# Designing a helical minibinder against a Verrucomicrobiota response regulator

This site poses a mixed chemical problem: aromatic rings and prolines lie close to acidic and basic side chains, so a binder has to cover nonpolar surface while accommodating the charges nearby. The target is a response regulator from a Verrucomicrobiota bacterium, possibly a single domain of it, and the binder has 64 residues. Every structure and binding outcome described here is a computational prediction, not a measurement.

Target sequence: MTRQPGHLTILLVENHEDTITYVRRFLEHYGHEVRVGRTVQEALAQVEQKEPDVILSDIGLPDGDGWNLLQQLRLKTKAYAIAMSGFGARADLDRSLAAGYQDHLVKPFAPNKLLDALRRAEQWLGNR

Starting binder: MTEKEKEIVKDIKIIARSYARNADQLAEAPNIPSGRLRRKLKEDYVTQMGFAAIVIGILINQLL

Folding the sequences together gives this model.
């Protein structure tokens, strides 16, 4: 299936409803399609239904963590993966890389940092 | 109002209430005894409020 330029299908993995509302509306304003997984199990089911271009995942999830989630997802998808967390220590960044994340957004971050990460995702997807 | 406009207004109300709740939580942060937890909550709430402010502006512009 051919991806439209500037349009990404994004799996947002996040359990806080307020954050889902904000981030989804923000991403949709910039022309992206957003699907939501609120738990590890929901995120796995969403990928089975439709492979995303981008996975944007909080590391802290109610039924596991975003590092383990991506390790499982890498069996099924090559999506560009972006981690979100308040954990910015070198060990946490190294753990995100080892799990297969290509980007890690450390809270607090300005929404423009999310746009920067998505620009990198488009470049990566266009070169693969 | 159209159904799309009703949905936009609903989202603005949800986001504005969440913004106010986050601001109240930040005002109470000095009372949290754990310094590590206090810092983590501030970081989460600041990020959430930044997105909320931008998204509210986007949604209001869609009503104009």
């Amino acid at each position: 299936m051919t991806r439209q330029p500037g349009h990404l299908t994004i799996l947002l993995v996040e359990n806080h409803e307020d954050t889902i509302t904000y981030v989804r509306r923000f991403l949709e304003h910039y022309g992206h399609e957003v699907r939501v997984g609120r738990t590890v199990q929901e995120a796995l089911a969403q990928v089975e239904q439709k492979e995303p271009d981008v996975i944007l995942s909080d590391i802290g999830l109610p039924d596991g963590d975003g590092w383990n989630l991506l390790q499982q997802l890498r069996l099924k998808t090559k999506a560009y993966a972006i981690a979100m967390s308040g954990f910015g220590a070198r060990a946490d960044l190294d753990r995100s890389l080892a799990a297969g994340y290509q980007d890690h957004l450390v809270k607090p971050f300005a929404p423009n940092k999310l746009l920067d990460a998505l620009r990198r995702a488009e470049q990566w997807l266009g070169n693969r | 109002m159209t159904e799309k406009e009703k949905e936009i207004v609903k989202d603005i109300k949800i986001i504005a209430r969440s913004y106010a709740r986050n601001a109240d939580q930040l005002a109470e942060a000095p009372n949290i005894p754990s310094g590590r937890l206090r810092r983590k909550l501030k970081e989460d709430y600041v990020t959430q409020m930044g997105f909320a402010a931008i998204v509210i502006g986007i949604l209001i512009n869609q009503l104009l």

At the start, the binder's first helix faces target Asp18, Thr21, Tyr22 and Arg25. Its second helix runs from the target's Lys107–Phe109 loop across Tyr22 and Phe26 to His29. Each candidate is made from the working design, the best so far, and compared with it.

## 1. D11Y

Here's what D11Y does to this binder: it leaves predicted affinity about unchanged. Binder Asp11, on the first helix, forms a salt bridge with target Arg25, whereas tyrosine lies against target Thr21, Tyr22 and Arg25. The broader packing may offset the lost charge pair. The working design keeps Asp11.

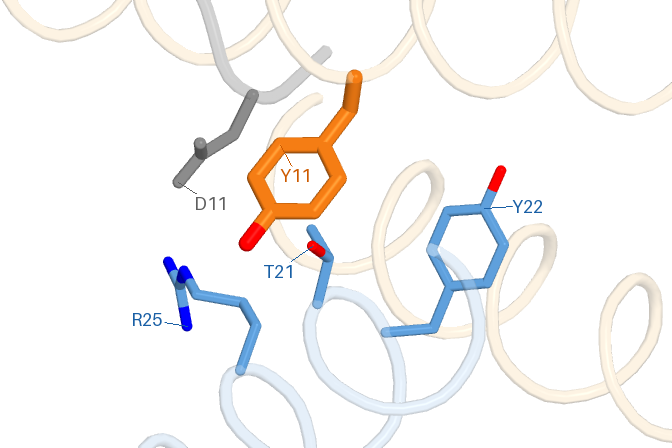
D11Y beside target Thr21, Tyr22 and Arg25, with the old side chain gray, the new one orange and target residues blue. Each close-up shows one of several predicted models, with close polar atoms joined by dashes; the discussion ignores those that don't recur across predictions.

## 2. E43W

With E43W applied, binding is predicted to be reduced. Binder Glu43, on the second helix, rests against target Lys107 and Pro108. The tryptophan variant cannot be placed reliably, so poor accommodation of its large ring is only a guess. The edit is dropped.

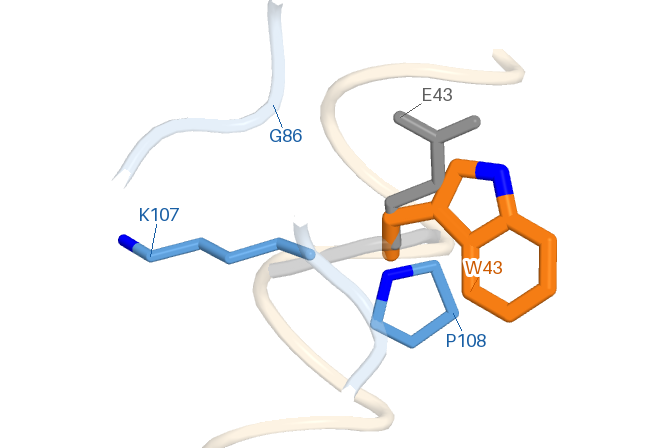
E43W laid onto the earlier pose, with target Gly86, Lys107 and Pro108.

## 3. A52K

The binder with A52K is a far stronger predicted hit than the working design. Binder Ala52, on the second helix, touches target Tyr22. Lysine keeps that contact and reaches target Asp18 to form a salt bridge, plausibly because its long hydrocarbon stem suits the ring and its charged tip suits the acid. Binder Arg21 loses its own bridge to that aspartate, and binder Thr47 loses a hydrogen bond to the backbone of target Phe109. A52K is carried forward.

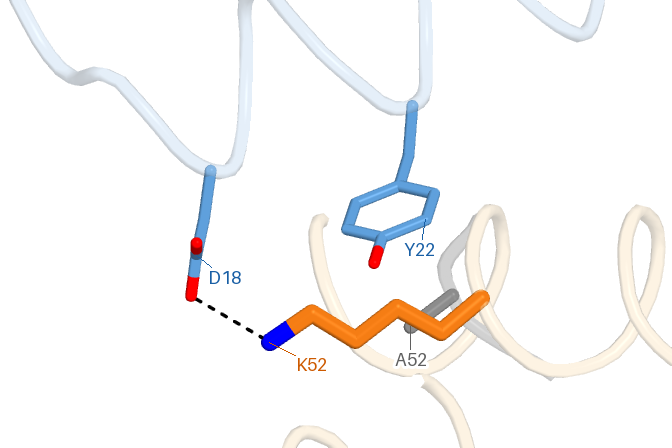
A52K with target Asp18 and Tyr22.

## 4. F51L

F51L sharply lowers predicted affinity. Binder Phe51, on the second helix, sits in a nonpolar patch formed by target Tyr22, Val23, Phe26, Phe109, Pro111 and Leu114. Leucine is also hydrophobic but misses target Phe109 and Leu114, suggesting that the patch needs the ring's reach and shape. Phe51 stays.

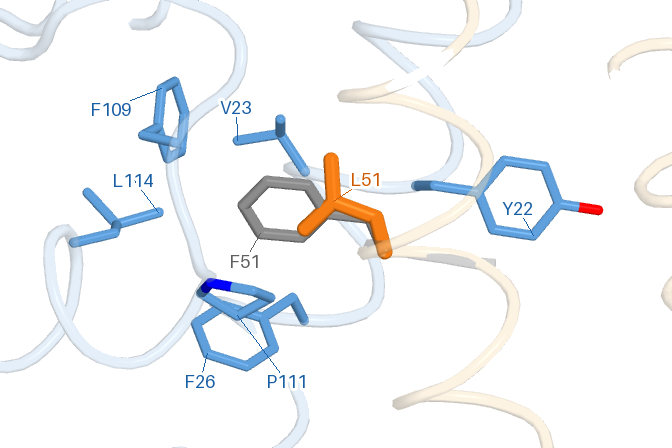
F51L among target Tyr22, Val23, Phe26, Phe109, Pro111 and Leu114.

## 5. F51Y

With F51Y applied, modelled binding is greatly reduced. No dependable pose emerges to compare with the snug packing of binder Phe51. Tyrosine adds only a hydroxyl, which may crowd the nonpolar patch or be buried without a hydrogen-bond partner. The edit is set aside.

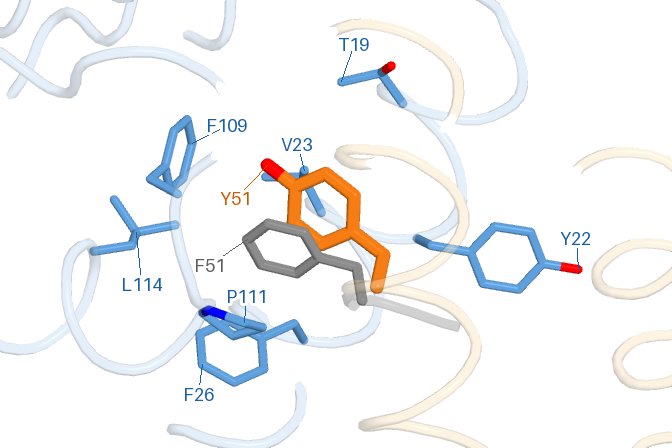
F51Y laid onto the earlier pose, with target residues including Tyr22, Phe26 and Phe109.

## 6. S18Y

The binder with S18Y is a far weaker predicted hit than the working design. Binder Ser18, on the first helix, only grazes target Asp18 and Tyr22. Tyrosine presses against that aspartate and the binder shifts, separating its Lys52 from target Asp18 and its Glu43 from target Lys107 and Pro108. There seems to be little room for a ring, and serine is retained.

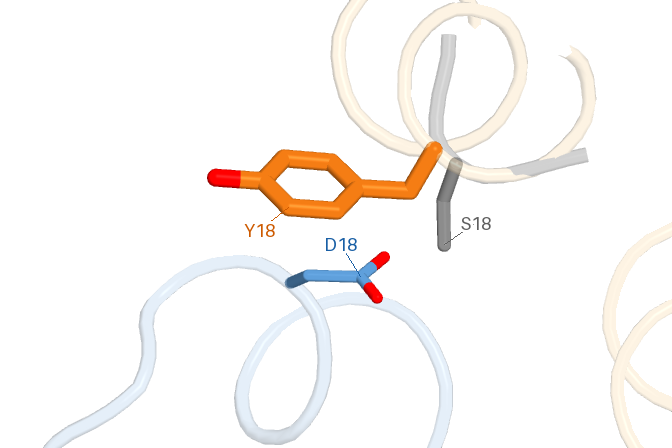
S18Y near target Asp18, with the old binder laid onto the new pose.

## 7. D11A

Here's what D11A does: it lowers computed affinity substantially. The salt bridge from binder Asp11 to target Arg25 disappears, and alanine makes no lasting contact. Unlike tyrosine, it apparently offers nothing in exchange for the charge pair. Asp11 stays.

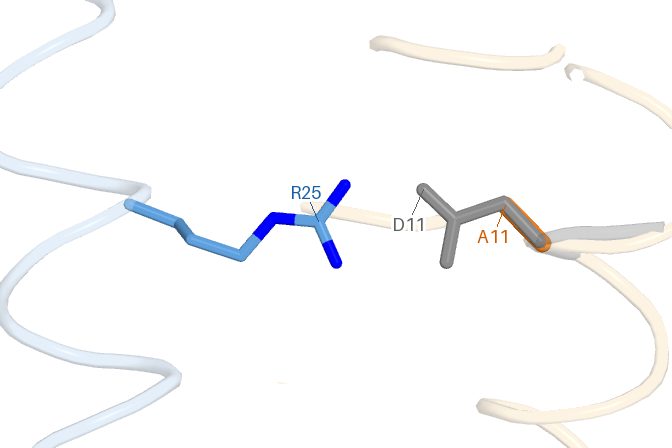
D11A with target Arg25.

## 8. F51N

With F51N applied, binding is expected to fall steeply. The prediction cannot settle on a placement for this variant. Asparagine is small and polar, so it probably leaves unfilled the hydrophobic patch that binder Phe51 occupies. The edit is discarded.

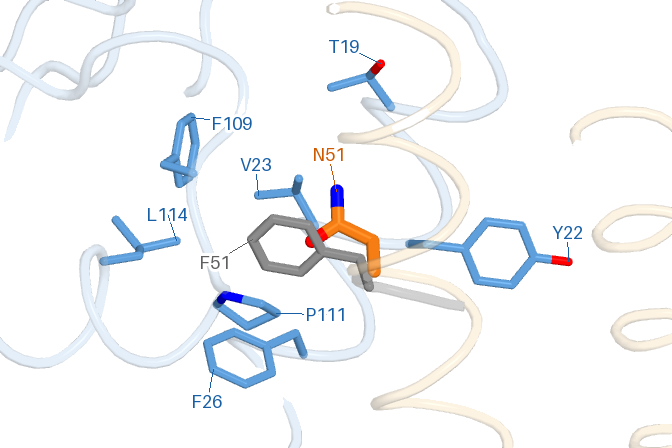
F51N laid onto the earlier pose, with target residues including Tyr22, Phe26 and Pro111.

## 9. K40R

The binder with K40R is a comparable hit to the working design in the prediction. Neither lysine nor arginine at this second-helix position touches the target consistently, and the positive charge is conserved, which fits the neutral result. The binder keeps Lys40.

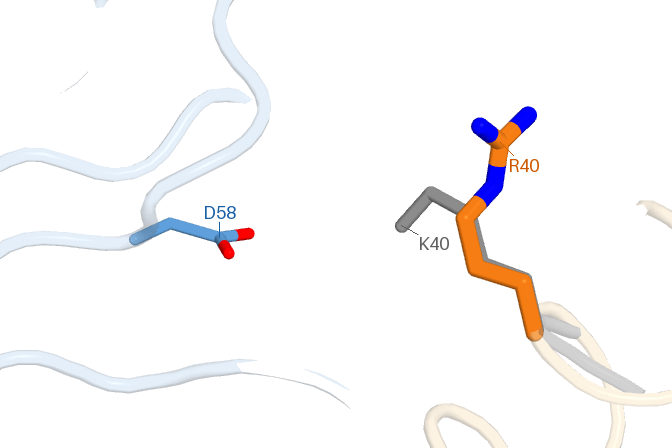
K40R with target Asp58.

## 10. E43K

E43K greatly raises predicted affinity. Binder Glu43 lies against target Lys107 and Pro108, but lysine holds no steady contact and the pose moves. On the binder's first helix, Asp11 gains packing with target Thr21, and Ile14 with target Asp18 and Thr21. On its second helix, Asp44 loses a salt bridge to target Lys107, Val46 leaves target Pro108, and Gln48 leaves target Asp18.

Reversing the charge near target Lys107 may nudge the binder into a better overall fit, though no contact of the new lysine explains the gain. E43K joins A52K in the working design.

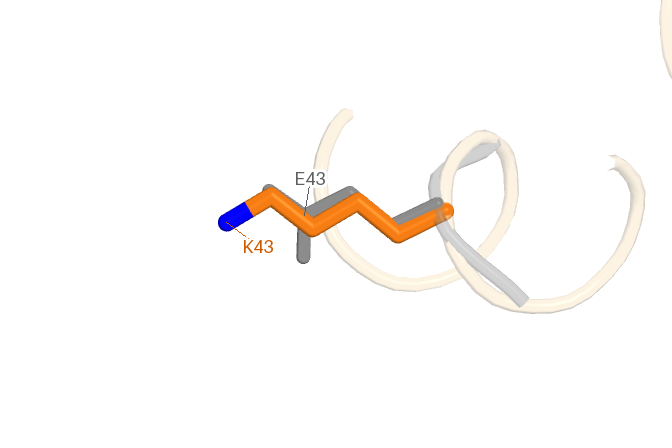
E43K with the old binder laid onto the new pose and no target residue close enough to draw.

## 11. S18E

With S18E applied, predicted binding is much reduced. In the current pose, binder Ser18 hydrogen-bonds to target Asp18. Glutamate gains a hydrogen bond to target Tyr22 but brings a negative charge close to that aspartate. The pose shifts, and the recently gained packing of binder Asp11 and Ile14 is lost. Repulsion probably contributes, and the tyrosine result suggests that size matters too. Serine stays.

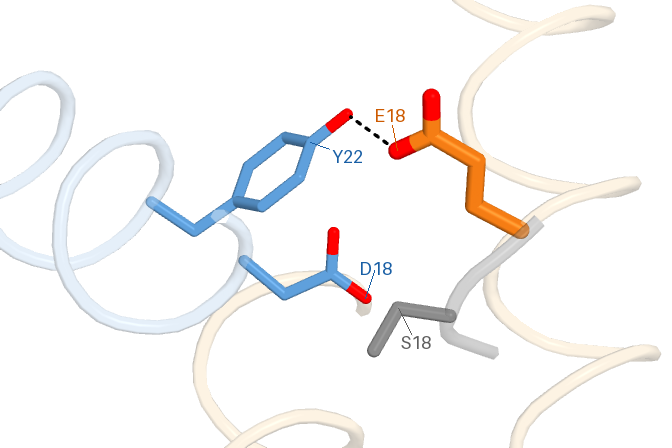
S18E with target Asp18 and Tyr22.

## 12. I8V

The binder with I8V is predicted to be about as strong a hit as the working design. Isoleucine and valine at this first-helix position both just brush target Arg25, so the missing carbon seems to matter little. Binder Thr47 picks up a contact with target Ala110 without evident benefit. The binder retains Ile8.

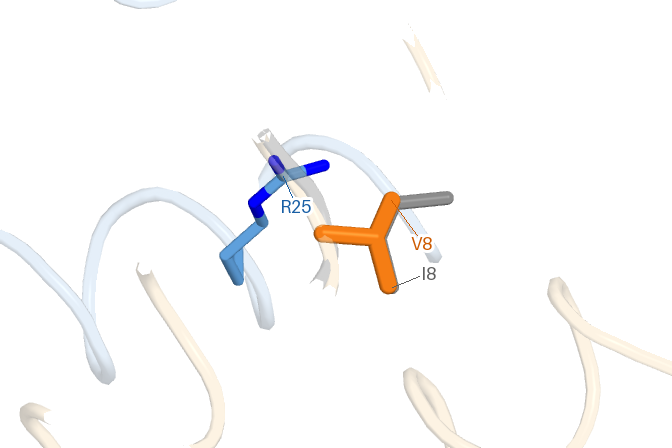
I8V with target Arg25.

## 13. V55F

Here's what V55F does to this binder: it cuts modelled affinity sharply. Binder Val55, on the second helix, nestles against target Tyr22 and Phe26. Phenylalanine instead meets target Arg25, Phe26 and His29, and the pose changes. Binder Gln48 gains a hydrogen bond to target Thr19 and binder Lys52 a salt bridge to target Asp18, but binder Asp11 and Ile14 lose packing. The larger ring may lever the first helix out of position. Valine is kept.

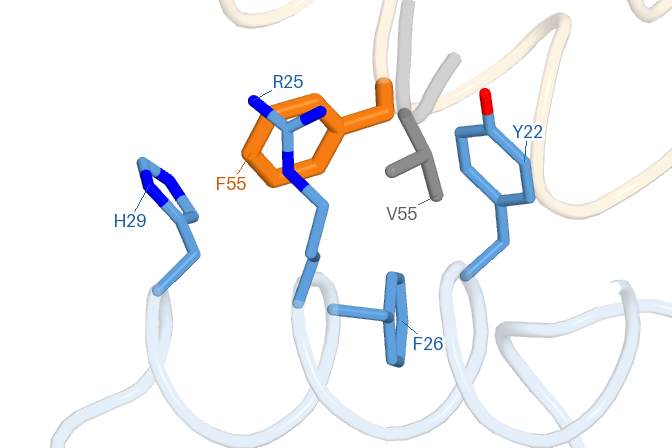
V55F with target Tyr22, Arg25, Phe26 and His29.

## 14. D11I

With D11I applied, computed binding is far weaker. Binder Asp11 touches target Thr21 and pairs with target Arg25, while the variant's placement is uncertain. Isoleucine cannot form the salt bridge and presumably cannot reproduce the broad ring contact that tyrosine makes in the starting design. The edit is dropped.

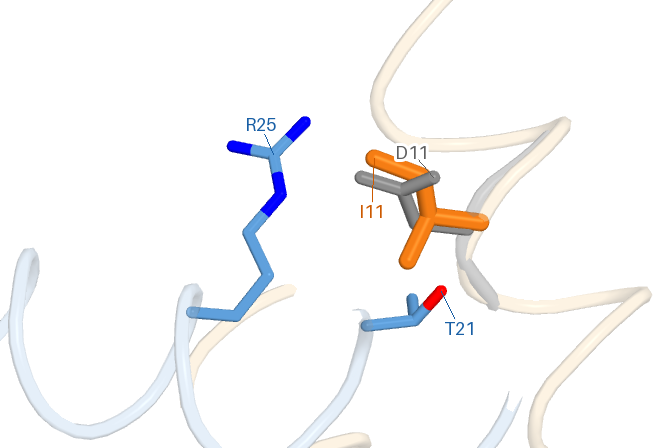
D11I laid onto the earlier pose, with target Thr21 and Arg25.

## 15. V55W

The binder with V55W is a much weaker predicted hit than the working design. No trustworthy pose is found. Taken with V55F, this suggests that the space beside target Tyr22 and Phe26 suits compact valine and cannot take a large aromatic group. Binder Val55 remains.

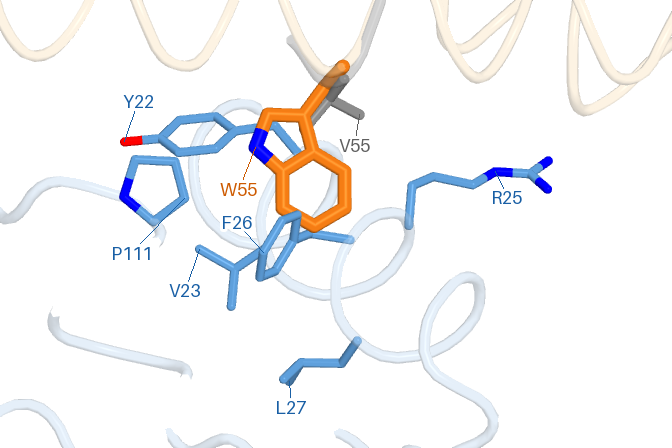
V55W laid onto the earlier pose, with target residues including Tyr22, Arg25 and Phe26.

## 16. D44N

D44N keeps predicted affinity essentially unchanged. Both aspartate and asparagine at this second-helix position rest on target Pro108, and binder Thr47 adds a contact with target Ala110. The bridge to target Lys107 is already absent after E43K, which may be why the charge is dispensable. The working design keeps Asp44.

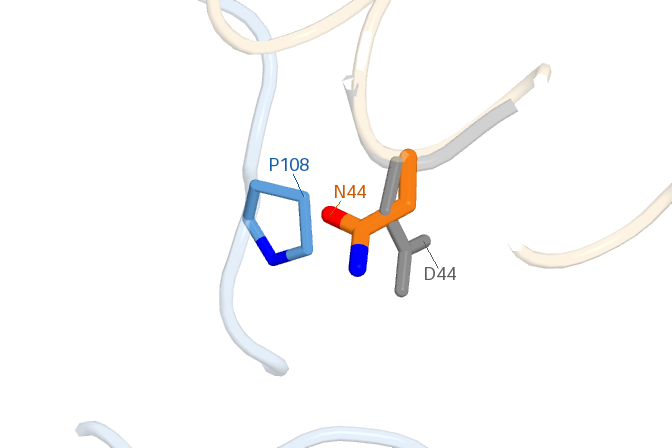
D44N with target Pro108.

## 17. L59Q

With L59Q applied, binding is predicted to drop heavily. Binder Leu59, on the second helix, lies against target Arg25, and the glutamine variant has no well-defined pose. A polar amide may cover arginine's hydrocarbon stem less well, although this contact alone hardly explains so large a loss. Leucine stays.

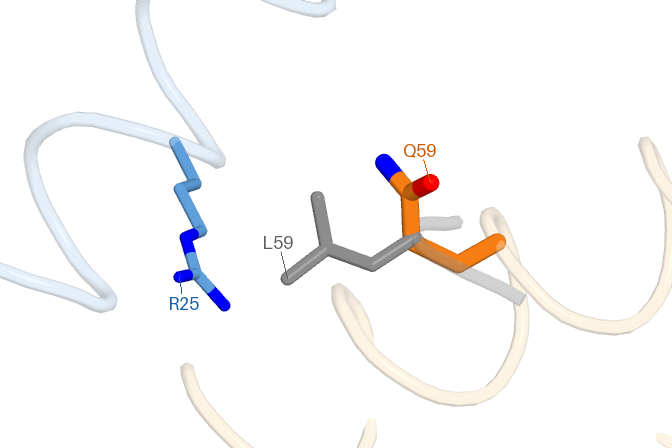
L59Q laid onto the earlier pose, with target Arg25.

## The resulting design and what this target wants

The best design overall is E43K/A52K, predicted to bind far better than the start and with a confidently modelled interface.

Final binder: MTEKEKEIVKDIKIIARSYARNADQLAEAPNIPSGRLRRKLKKDYVTQMGFKAIVIGILINQLL

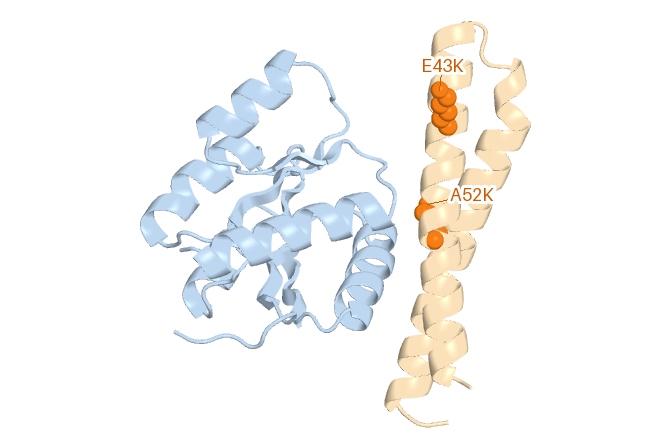
The whole final complex, with the target pale blue, the binder pale orange and the side chains changed by E43K/A52K as orange spheres.

The predictions favor a closely fitted nonpolar core on the binder's second helix. Binder Phe51 ends up against target Tyr22, Phe26, Phe109, Ala110 and Pro111, and smaller or more polar replacements all fare far worse. Nearby, they favor compact Val55 over large aromatics, and nonpolar Leu59 over glutamine.

On the first helix, they favor a small hydrogen-bonding serine at binder position 18, facing target Asp18, with bulk and negative charge best avoided. Binder position 11 appears to need a side chain that engages target Arg25. Aspartate does so by charge and tyrosine, tested only in the starting design, by packing, while alanine and isoleucine are poor substitutes.

Lysine is favored at binder positions 43 and 52. Lys43 seems to act indirectly through the pose. Lys52 first bridges to target Asp18, but in the final model it only packs against target Tyr22, and binder Arg21 supplies that bridge. Binder positions 8, 40 and 44 tolerate the conservative edits tried, with little change in predicted binding.